The target is a carrier domain-containing protein from Ereboglobus.

Target sequence: MSPQQPDTNPSEKLSRYEPEVREAYARYCETGDVDAVQIVIIAMVREHLPKPSDAPITDEQKLVEDLGYDSLAVAEVVFAIEDTFGLRIETSEIMQISTVGSLKEFIAKKLGPKNE

Starting nanobody, numbered sequentially along the chain: QVQLQESGGGLVQAGGSLRLSCAASGSTSNIDQMGWYRQAPGKEREFVATISRGGSTKYADSVKGRFTISRDNAKNTVYLQMNSLKPEDTAVYYCAVALLVDEEDKTYAVYWGQGTQVTVSS

Backbone model:
Amino acid sequence: MSPQQPDTNPSEKLSRYEPEVREAYARYCETGDVDAVQIVIIAMVREHLPKPSDAPITDEQKLVEDLGYDSLAVAEVVFAIEDTFGLRIETSEIMQISTVGSLKEFIAKKLGPKNE
Amino acid sequence: QVQLQESGGGLVQAGGSLRLSCAASGSTSNIDQMGWYRQAPGKEREFVATISRGGSTKYADSVKGRFTISRDNAKNTVYLQMNSLKPEDTAVYYCAVALLVDEEDKTYAVYWGQGTQVTVSS
Repeated sequence: MSPQQPDTNPSEKLSRYEPEVREAYARYCETGDVDAVQIVIIAMVREHLPKPSDAPITDEQKLVEDLGYDSLAVAEVVFAIEDTFGLRIETSEIMQISTVGSLKEFIAKKLGPKNE
Repeated sequence: QVQLQESGGGLVQAGGSLRLSCAASGSTSNIDQMGWYRQAPGKEREFVATISRGGSTKYADSVKGRFTISRDNAKNTVYLQMNSLKPEDTAVYYCAVALLVDEEDKTYAVYWGQGTQVTVSS
């Protein structure tokens, strides 16, 4: 039985991003380096800004009020993260994400299964 | 709360057109954005198009020029006109709405329809 081929390999998923971001994703895929995930998350938050900006993005910034996201754009960045990392995120969980920090925290929780 | 009813899906030949509709009912006064997402078998759900209360639109690159999103605020209904359909557009299409739940923190509940199947045959 021939399995369906994946649509893209990991490097193609992030082809529009800078090499630094693609390298971070590769490190996560190869070693489980969760700190590298934060680099990818910040890049995705920047990619979804309504106006392109190189200004620093900090954990305290609110996606809507400070970064200018519209109301569905939060869900869109969450879906991009789901696609990239193979996660499933429920509507009730999206409602809890208002800041860059809460997004990072939430994703880290999803990717870090319990060791205990 | 908000209930969403999608319609307009079906089977169509490549190059054809379909128009999807999604009517929101219930507590609809705080609906902000409405949009369409899709999920093909074995793939992740992906963004297709969104439209703001004021009519501002956004599209995935893969559908620009072929799909048009619109909304009727009086009917709380969002539409997706899909032209020049390709087999790659085959997916379950989901309607989504963002309902403002906390004005102070600008947080939203996102409600999803149950999906409507679009199948594009070659």

All structures and binding effects described here are computed, and none has been measured.

## Mutant 1: V110F

The binder's Val110, in CDR3, rests against the target's helical residues Leu72 and Ala75. Replacing it with phenylalanine is predicted to be very helpful. Phe110 keeps both contacts, reaches the target's Ser71, Val74 and Ile94, and makes a backbone hydrogen bond to Thr91. The ring probably covers a greasy patch that valine is too small to fill. This mutant becomes the parent, the design that further substitutions build on and are compared with.

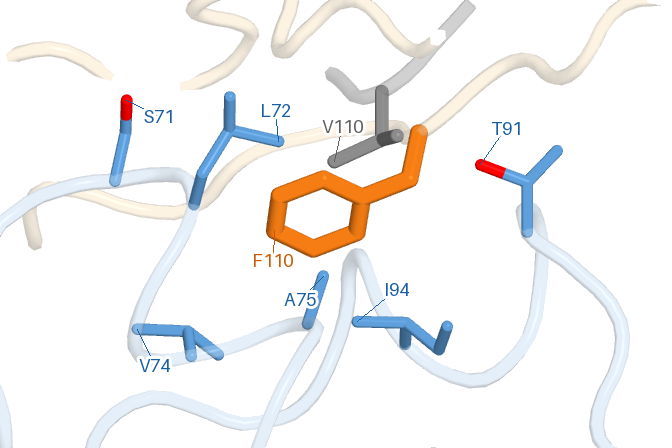
V110F among target residues Leu72, Val74, Ala75 and Ile94, with the old side chain gray, the new one orange and the target blue. Only one of the repeated predictions is pictured each time, with dashes for its possible hydrogen bonds; only those that persist from model to model count as bonds in the text.

## Mutant 2: Q33E/T107I

In CDR1, Gln33 hydrogen-bonds to the target's Asp70 and Ser71 and to the backbone of Ser71 and Leu72. In CDR3, Thr107 touches target Ser98 and bonds to the backbone of Met95. The double mutant is expected to be a weaker binder. Glu33 keeps the backbone bonds but brings a negative charge close to Asp70, while Ile107 lies against Met95 with no hydroxyl to bond to it. Either change could be responsible.

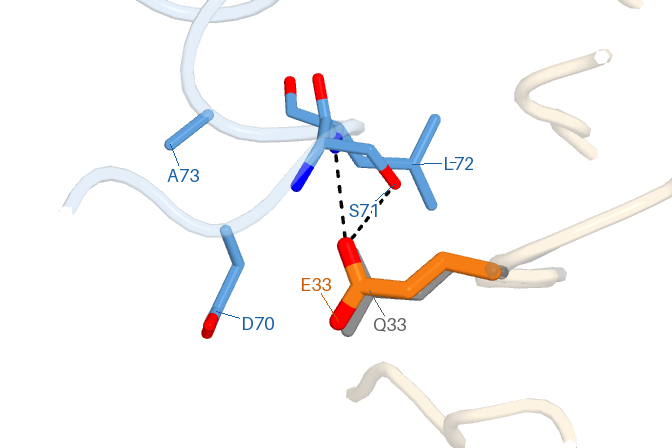
Q33E beside target residues Asp70, Ser71 and Leu72.

## Mutant 3: D32T

The binder's Asp32, in CDR1, hydrogen-bonds to target Ser71. Threonine here is expected to hurt. It only grazes the serine, and the neighboring Gln33 loses its bond to target Asp70, which suggests that aspartate helps seat this part of the loop.

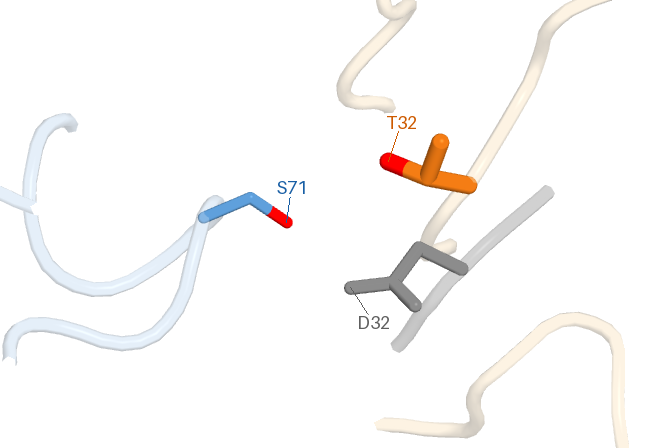
D32T next to target Ser71.

## Mutant 4: R53D

Arg53, in the binder's CDR2, has no lasting contact with the target. Reversing its charge is predicted to be harmless, though no improvement. Asp53 also stays clear of the target, which likely explains the indifference, and the parent keeps arginine.

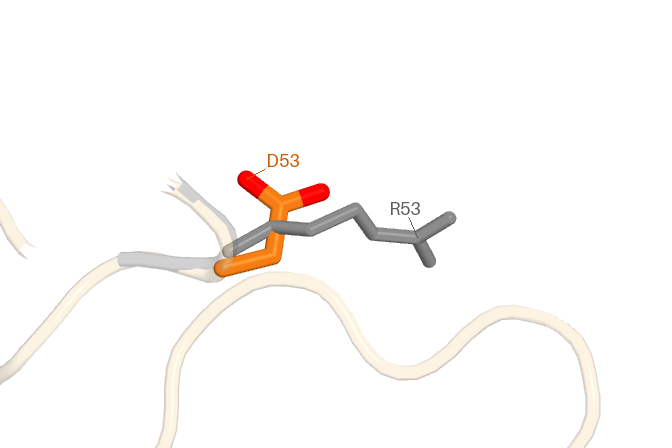
R53D, with no target residue near enough to draw.

## Mutant 5: Q33E/K106P

The binder's Gln33, bonded to the target's Asp70–Leu72 stretch, again becomes glutamate, while CDR3's Lys106, which lies against target Val64 and Glu65, becomes proline. This pair is expected to help, and it becomes the parent.

Pro106 touches only Glu65, and the binder shifts on the target. Its Tyr108 and Phe110 now form backbone-to-backbone hydrogen bonds with the target's strand residues Ile97 and Met95, respectively. That pairing may outweigh any repulsion between Glu33 and target Asp70, though neither substitution can be credited alone.

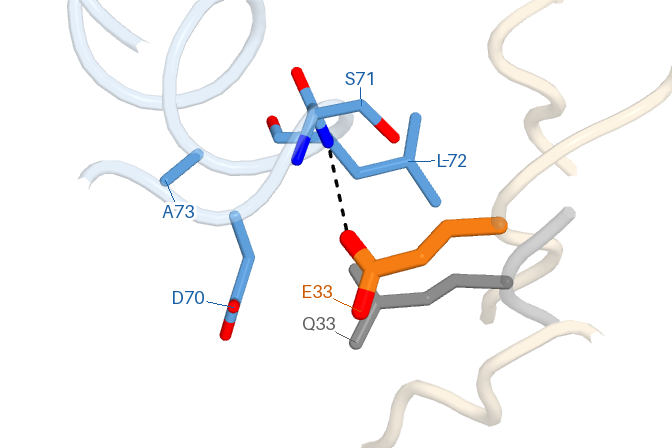
Q33E with target residues Asp70, Ser71 and Leu72.

## Mutant 6: V101I/T107I

Two CDR3 residues become isoleucine: Val101, which brushes target Gln96, and Thr107, which rests on target Ser98. The result is predicted to be very harmful. The binder no longer settles into a reliable position, so there are no contacts to explain the loss.

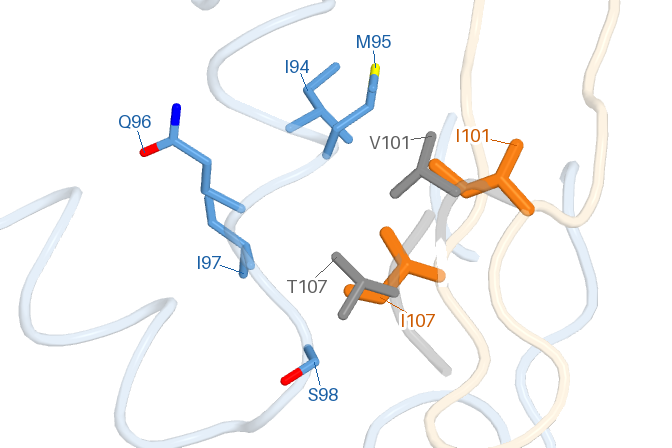
V101I and T107I near target residues Gln96, Ile97 and Ser98.

## Mutant 7: N30S/P106G

Asn30, in CDR1, makes no steady contact, and the binder's Pro106 leans on target Glu65. With serine and glycine in their places, the mutant is expected to be a stronger binder and takes over as parent.

Ser30 remains out of contact, and Gly106 only skims the target. The binder's Asp105 gives up a salt bridge to target Lys62, while its Glu104 gains a backbone hydrogen bond to that lysine. Glycine may let the loop settle more comfortably, but a contribution from Ser30 cannot be excluded.

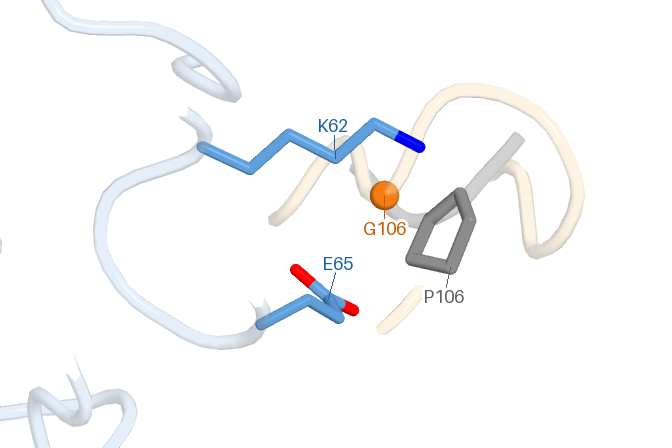
P106G near target residues Lys62 and Glu65.

## Mutant 8: D32E/T107I

The binder's Asp32 bonds to target Ser71, and its Thr107 now sits against target Gln96. Changing them to glutamate and isoleucine is expected to hurt badly. Both new side chains make only glancing contact, and the binder's Glu44 and Glu104 lose their links to target Lys13 and Lys62. Glutamate may be too long for the serine bond, although the two effects cannot be separated.

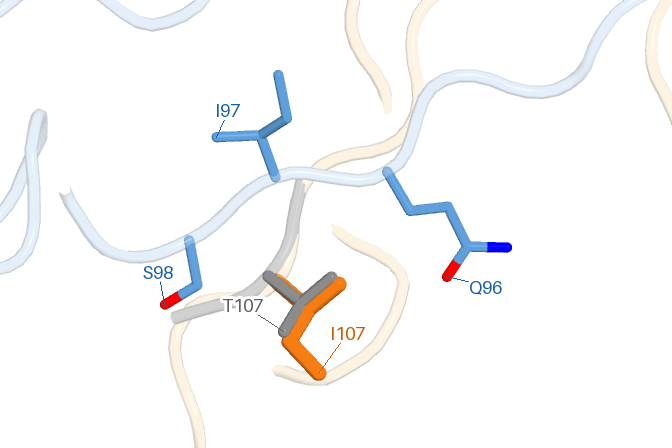
T107I beside target residues Gln96, Ile97 and Ser98.

## Mutant 9: R53D

In the current parent, the binder's Arg53 still has no steady partner. Aspartate is again predicted to be harmless, with no real gain. It makes no lasting contact either, and the parent stands.

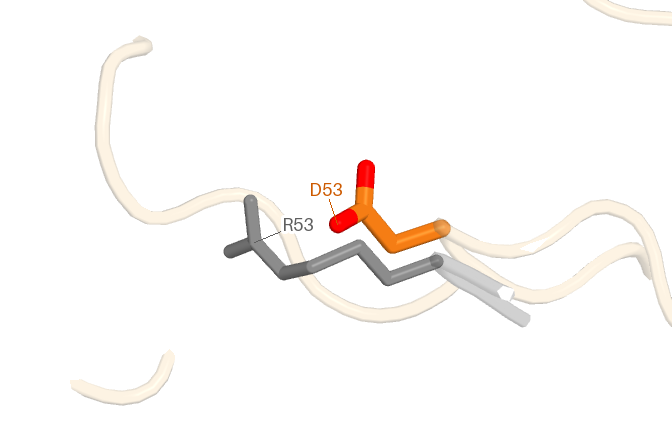
R53D, with no target residue close enough to show.

## Mutant 10: A96G/Y108R

In CDR3, Ala96 lightly touches target Leu72, while Tyr108 packs against target Val64 and Ser71 and pairs its backbone with Ile97. Substituting glycine and arginine is predicted to be very harmful. The binder docks differently, with Arg108 forming a salt bridge to target Glu82 and hydrogen bonds to Thr91 and the Ile89 backbone. These polar contacts apparently cannot make up for the original fit, though Gly96 may share the blame.

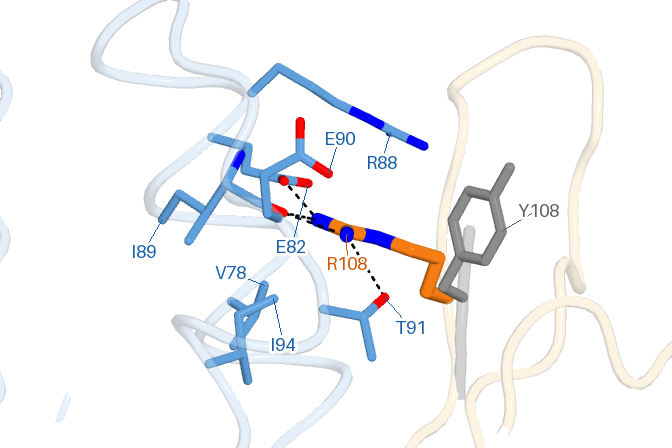
Y108R near target residues Glu82, Ile89 and Thr91, with the old binder laid onto the new pose.

## Mutant 11: D32T/T107I

This mutant changes the binder's Asp32, bonded to target Ser71, and Thr107, resting on target Gln96. A weaker binder is expected. Thr32 does keep the serine bond this time, and Ile107 moves onto target Ser98, so the contacts offer little explanation. D32T was unfavorable alone in an earlier parent, so Ile107 need not be the cause.

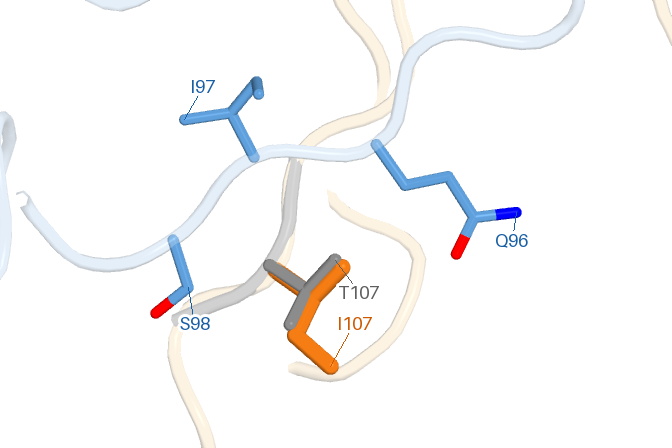
T107I alongside target residues Gln96, Ile97 and Ser98.

## Mutant 12: D32R/Y108N

Arginine replaces the binder's Asp32, the partner of target Ser71, and asparagine replaces Tyr108, which lies against target Val64 and Ser71. Together they are expected to hurt severely, and no dependable bound arrangement emerges. Disturbing two contacts with the same serine may be too much.

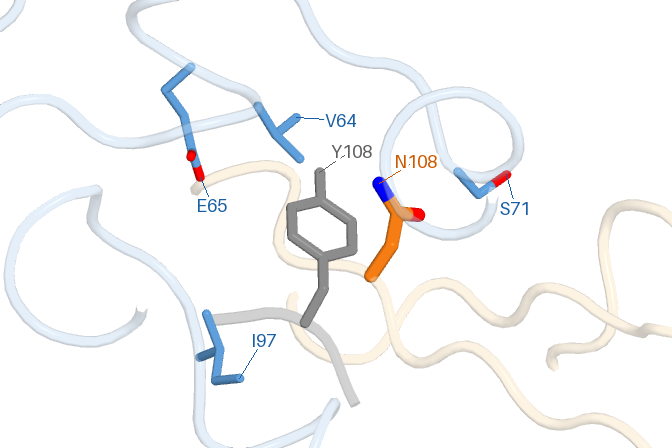
Y108N near target residues Val64, Ser71 and Ile97.

## Mutant 13: E33K

The binder's Glu33 sits near the like-charged target Asp70, touches Leu72 and hydrogen-bonds to the backbone of Ser71 and Leu72. A switch to lysine is predicted to be harmful. Lys33 forms a salt bridge with Asp70 but loses both backbone bonds. Backbone NH groups at the start of a helix welcome an acceptor, which glutamate and glutamine offer and lysine does not. Those bonds seem to matter more than matching the nearby charge.

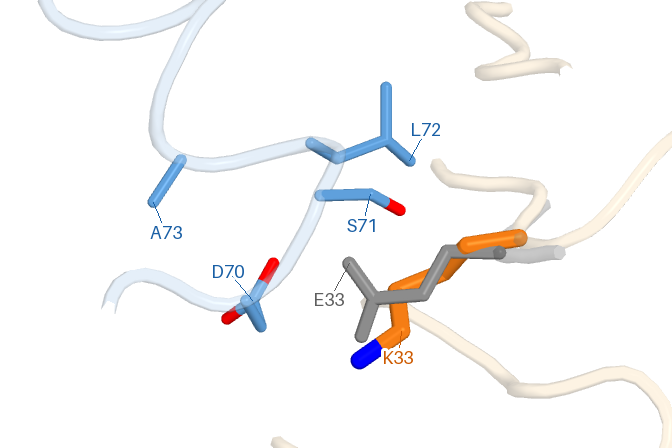
E33K beside target residues Asp70, Ser71 and Leu72.

## Mutant 14: Y108L

The binder's Tyr108, packed on target Val64 and Ser71 and paired with the Ile97 backbone, becomes leucine. This single substitution is expected to give a much weaker binder, and it leaves no well-defined pose. Hydrophobicity alone appears insufficient here, so the site probably needs tyrosine's flat ring, its hydroxyl or both.

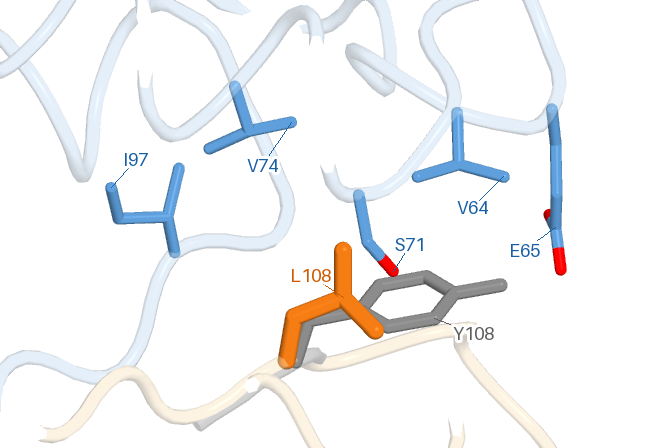
Y108L among target residues Val64, Ser71, Val74 and Ile97.

## Mutant 15: D32G/Y108F

Here the binder's Asp32 loses the side chain that bonds to target Ser71, and Tyr108, against target Val64 and Ser71, loses only its hydroxyl. The combination is predicted to be very harmful, with no trustworthy placement on the target. Keeping the ring is not enough in this pair, but Gly32 prevents any verdict on the hydroxyl itself.

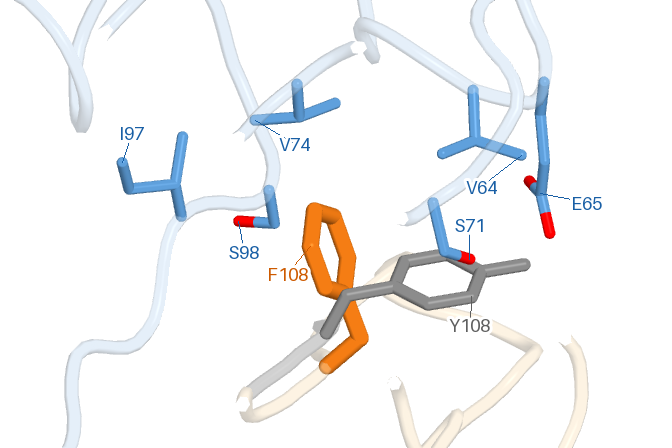
Y108F among target residues Val64, Ser71, Val74 and Ile97.

## Mutant 16: E33D/G106V

The binder's Glu33 holds the backbone of target Ser71 and Leu72, and Gly106 passes lightly over target Lys62, Glu65, Ile97 and Ser98. Aspartate and valine at these positions are expected to hurt a great deal. Asp33 bonds to Ser71 but loses the backbone bonds, and both it and Phe110 lose contact with target Leu72. Val106 presses on Glu65. Short reach at 33, a stiffer loop at 106 or both could be the cause.

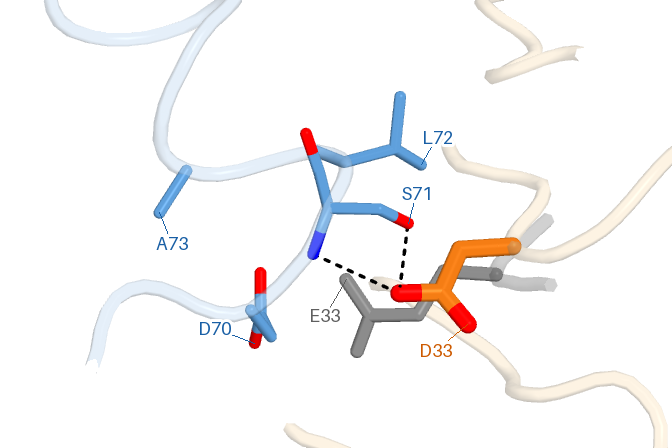
E33D next to target residues Asp70, Ser71 and Leu72.

## Mutant 17: E33K/G106H

The same binder residues, Glu33 at the target's Ser71–Leu72 backbone and Gly106 near target Glu65, become lysine and histidine. A far weaker binder is expected. Lys33 again trades the backbone bonds for a salt bridge to target Asp70, and His106 hydrogen-bonds to Glu65. Meanwhile, the binder's Lys58 and Glu44 lose their salt bridges to target Asp70 and Lys13. The drop is larger than with E33K alone, suggesting that histidine adds a cost despite its new bond.

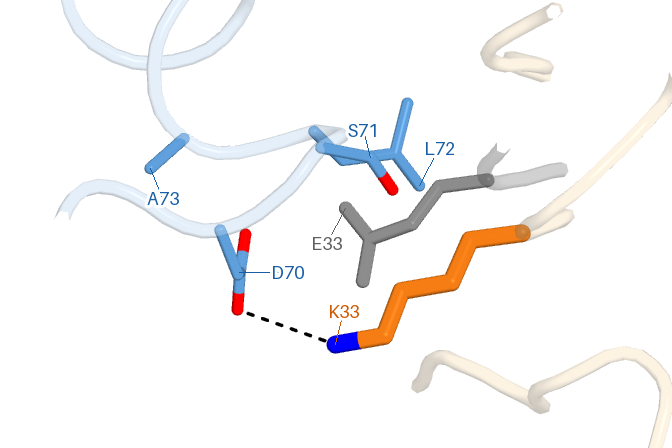
E33K with target residues Asp70, Ser71 and Leu72.

## What the target wants

The best design is mutant 7, which carries N30S/Q33E/K106G/V110F relative to the start. It is expected to be a much stronger binder, and its interface is modelled with confidence.

Its sequence is: QVQLQESGGGLVQAGGSLRLSCAASGSTSSIDEMGWYRQAPGKEREFVATISRGGSTKYADSVKGRFTISRDNAKNTVYLQMNSLKPEDTAVYYCAVALLVDEEDGTYAFYWGQGTQVTVSS

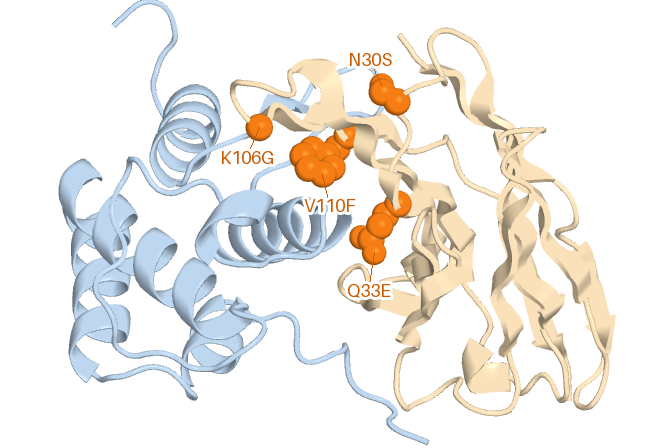
The final complex, with the target pale blue, the binder pale orange and the side chains that differ from the start as orange spheres.

The predictions favor two aromatic anchors in CDR3: Phe110 over the target's Leu72, Val74, Ala75 and Met95, and Tyr108 against its Val64 and Ser71. Both also pair their backbones with the target's Met95–Ile97 strand. In CDR1, they favor Asp32 for the bond to target Ser71, and an acceptor at 33, such as glutamate, long enough to reach the Ser71–Leu72 backbone.

The best design also has a flexible glycine at binder position 106, though that change was never tested alone, while position 53 tolerates either charge. Around the core, the binder's Tyr37, Glu44, Arg45 and Lys58 bond with target Glu76, Lys13, Glu82 and Asp70, respectively, and Trp112 packs near target Met95. None of these five was varied.

The predictions argue against replacing the binder's Tyr108 or Asp32, and against trading the backbone bonds at 33 for a salt bridge. Isoleucine at 107 and valine or histidine at 106 also look best avoided, although each appeared only alongside another substitution.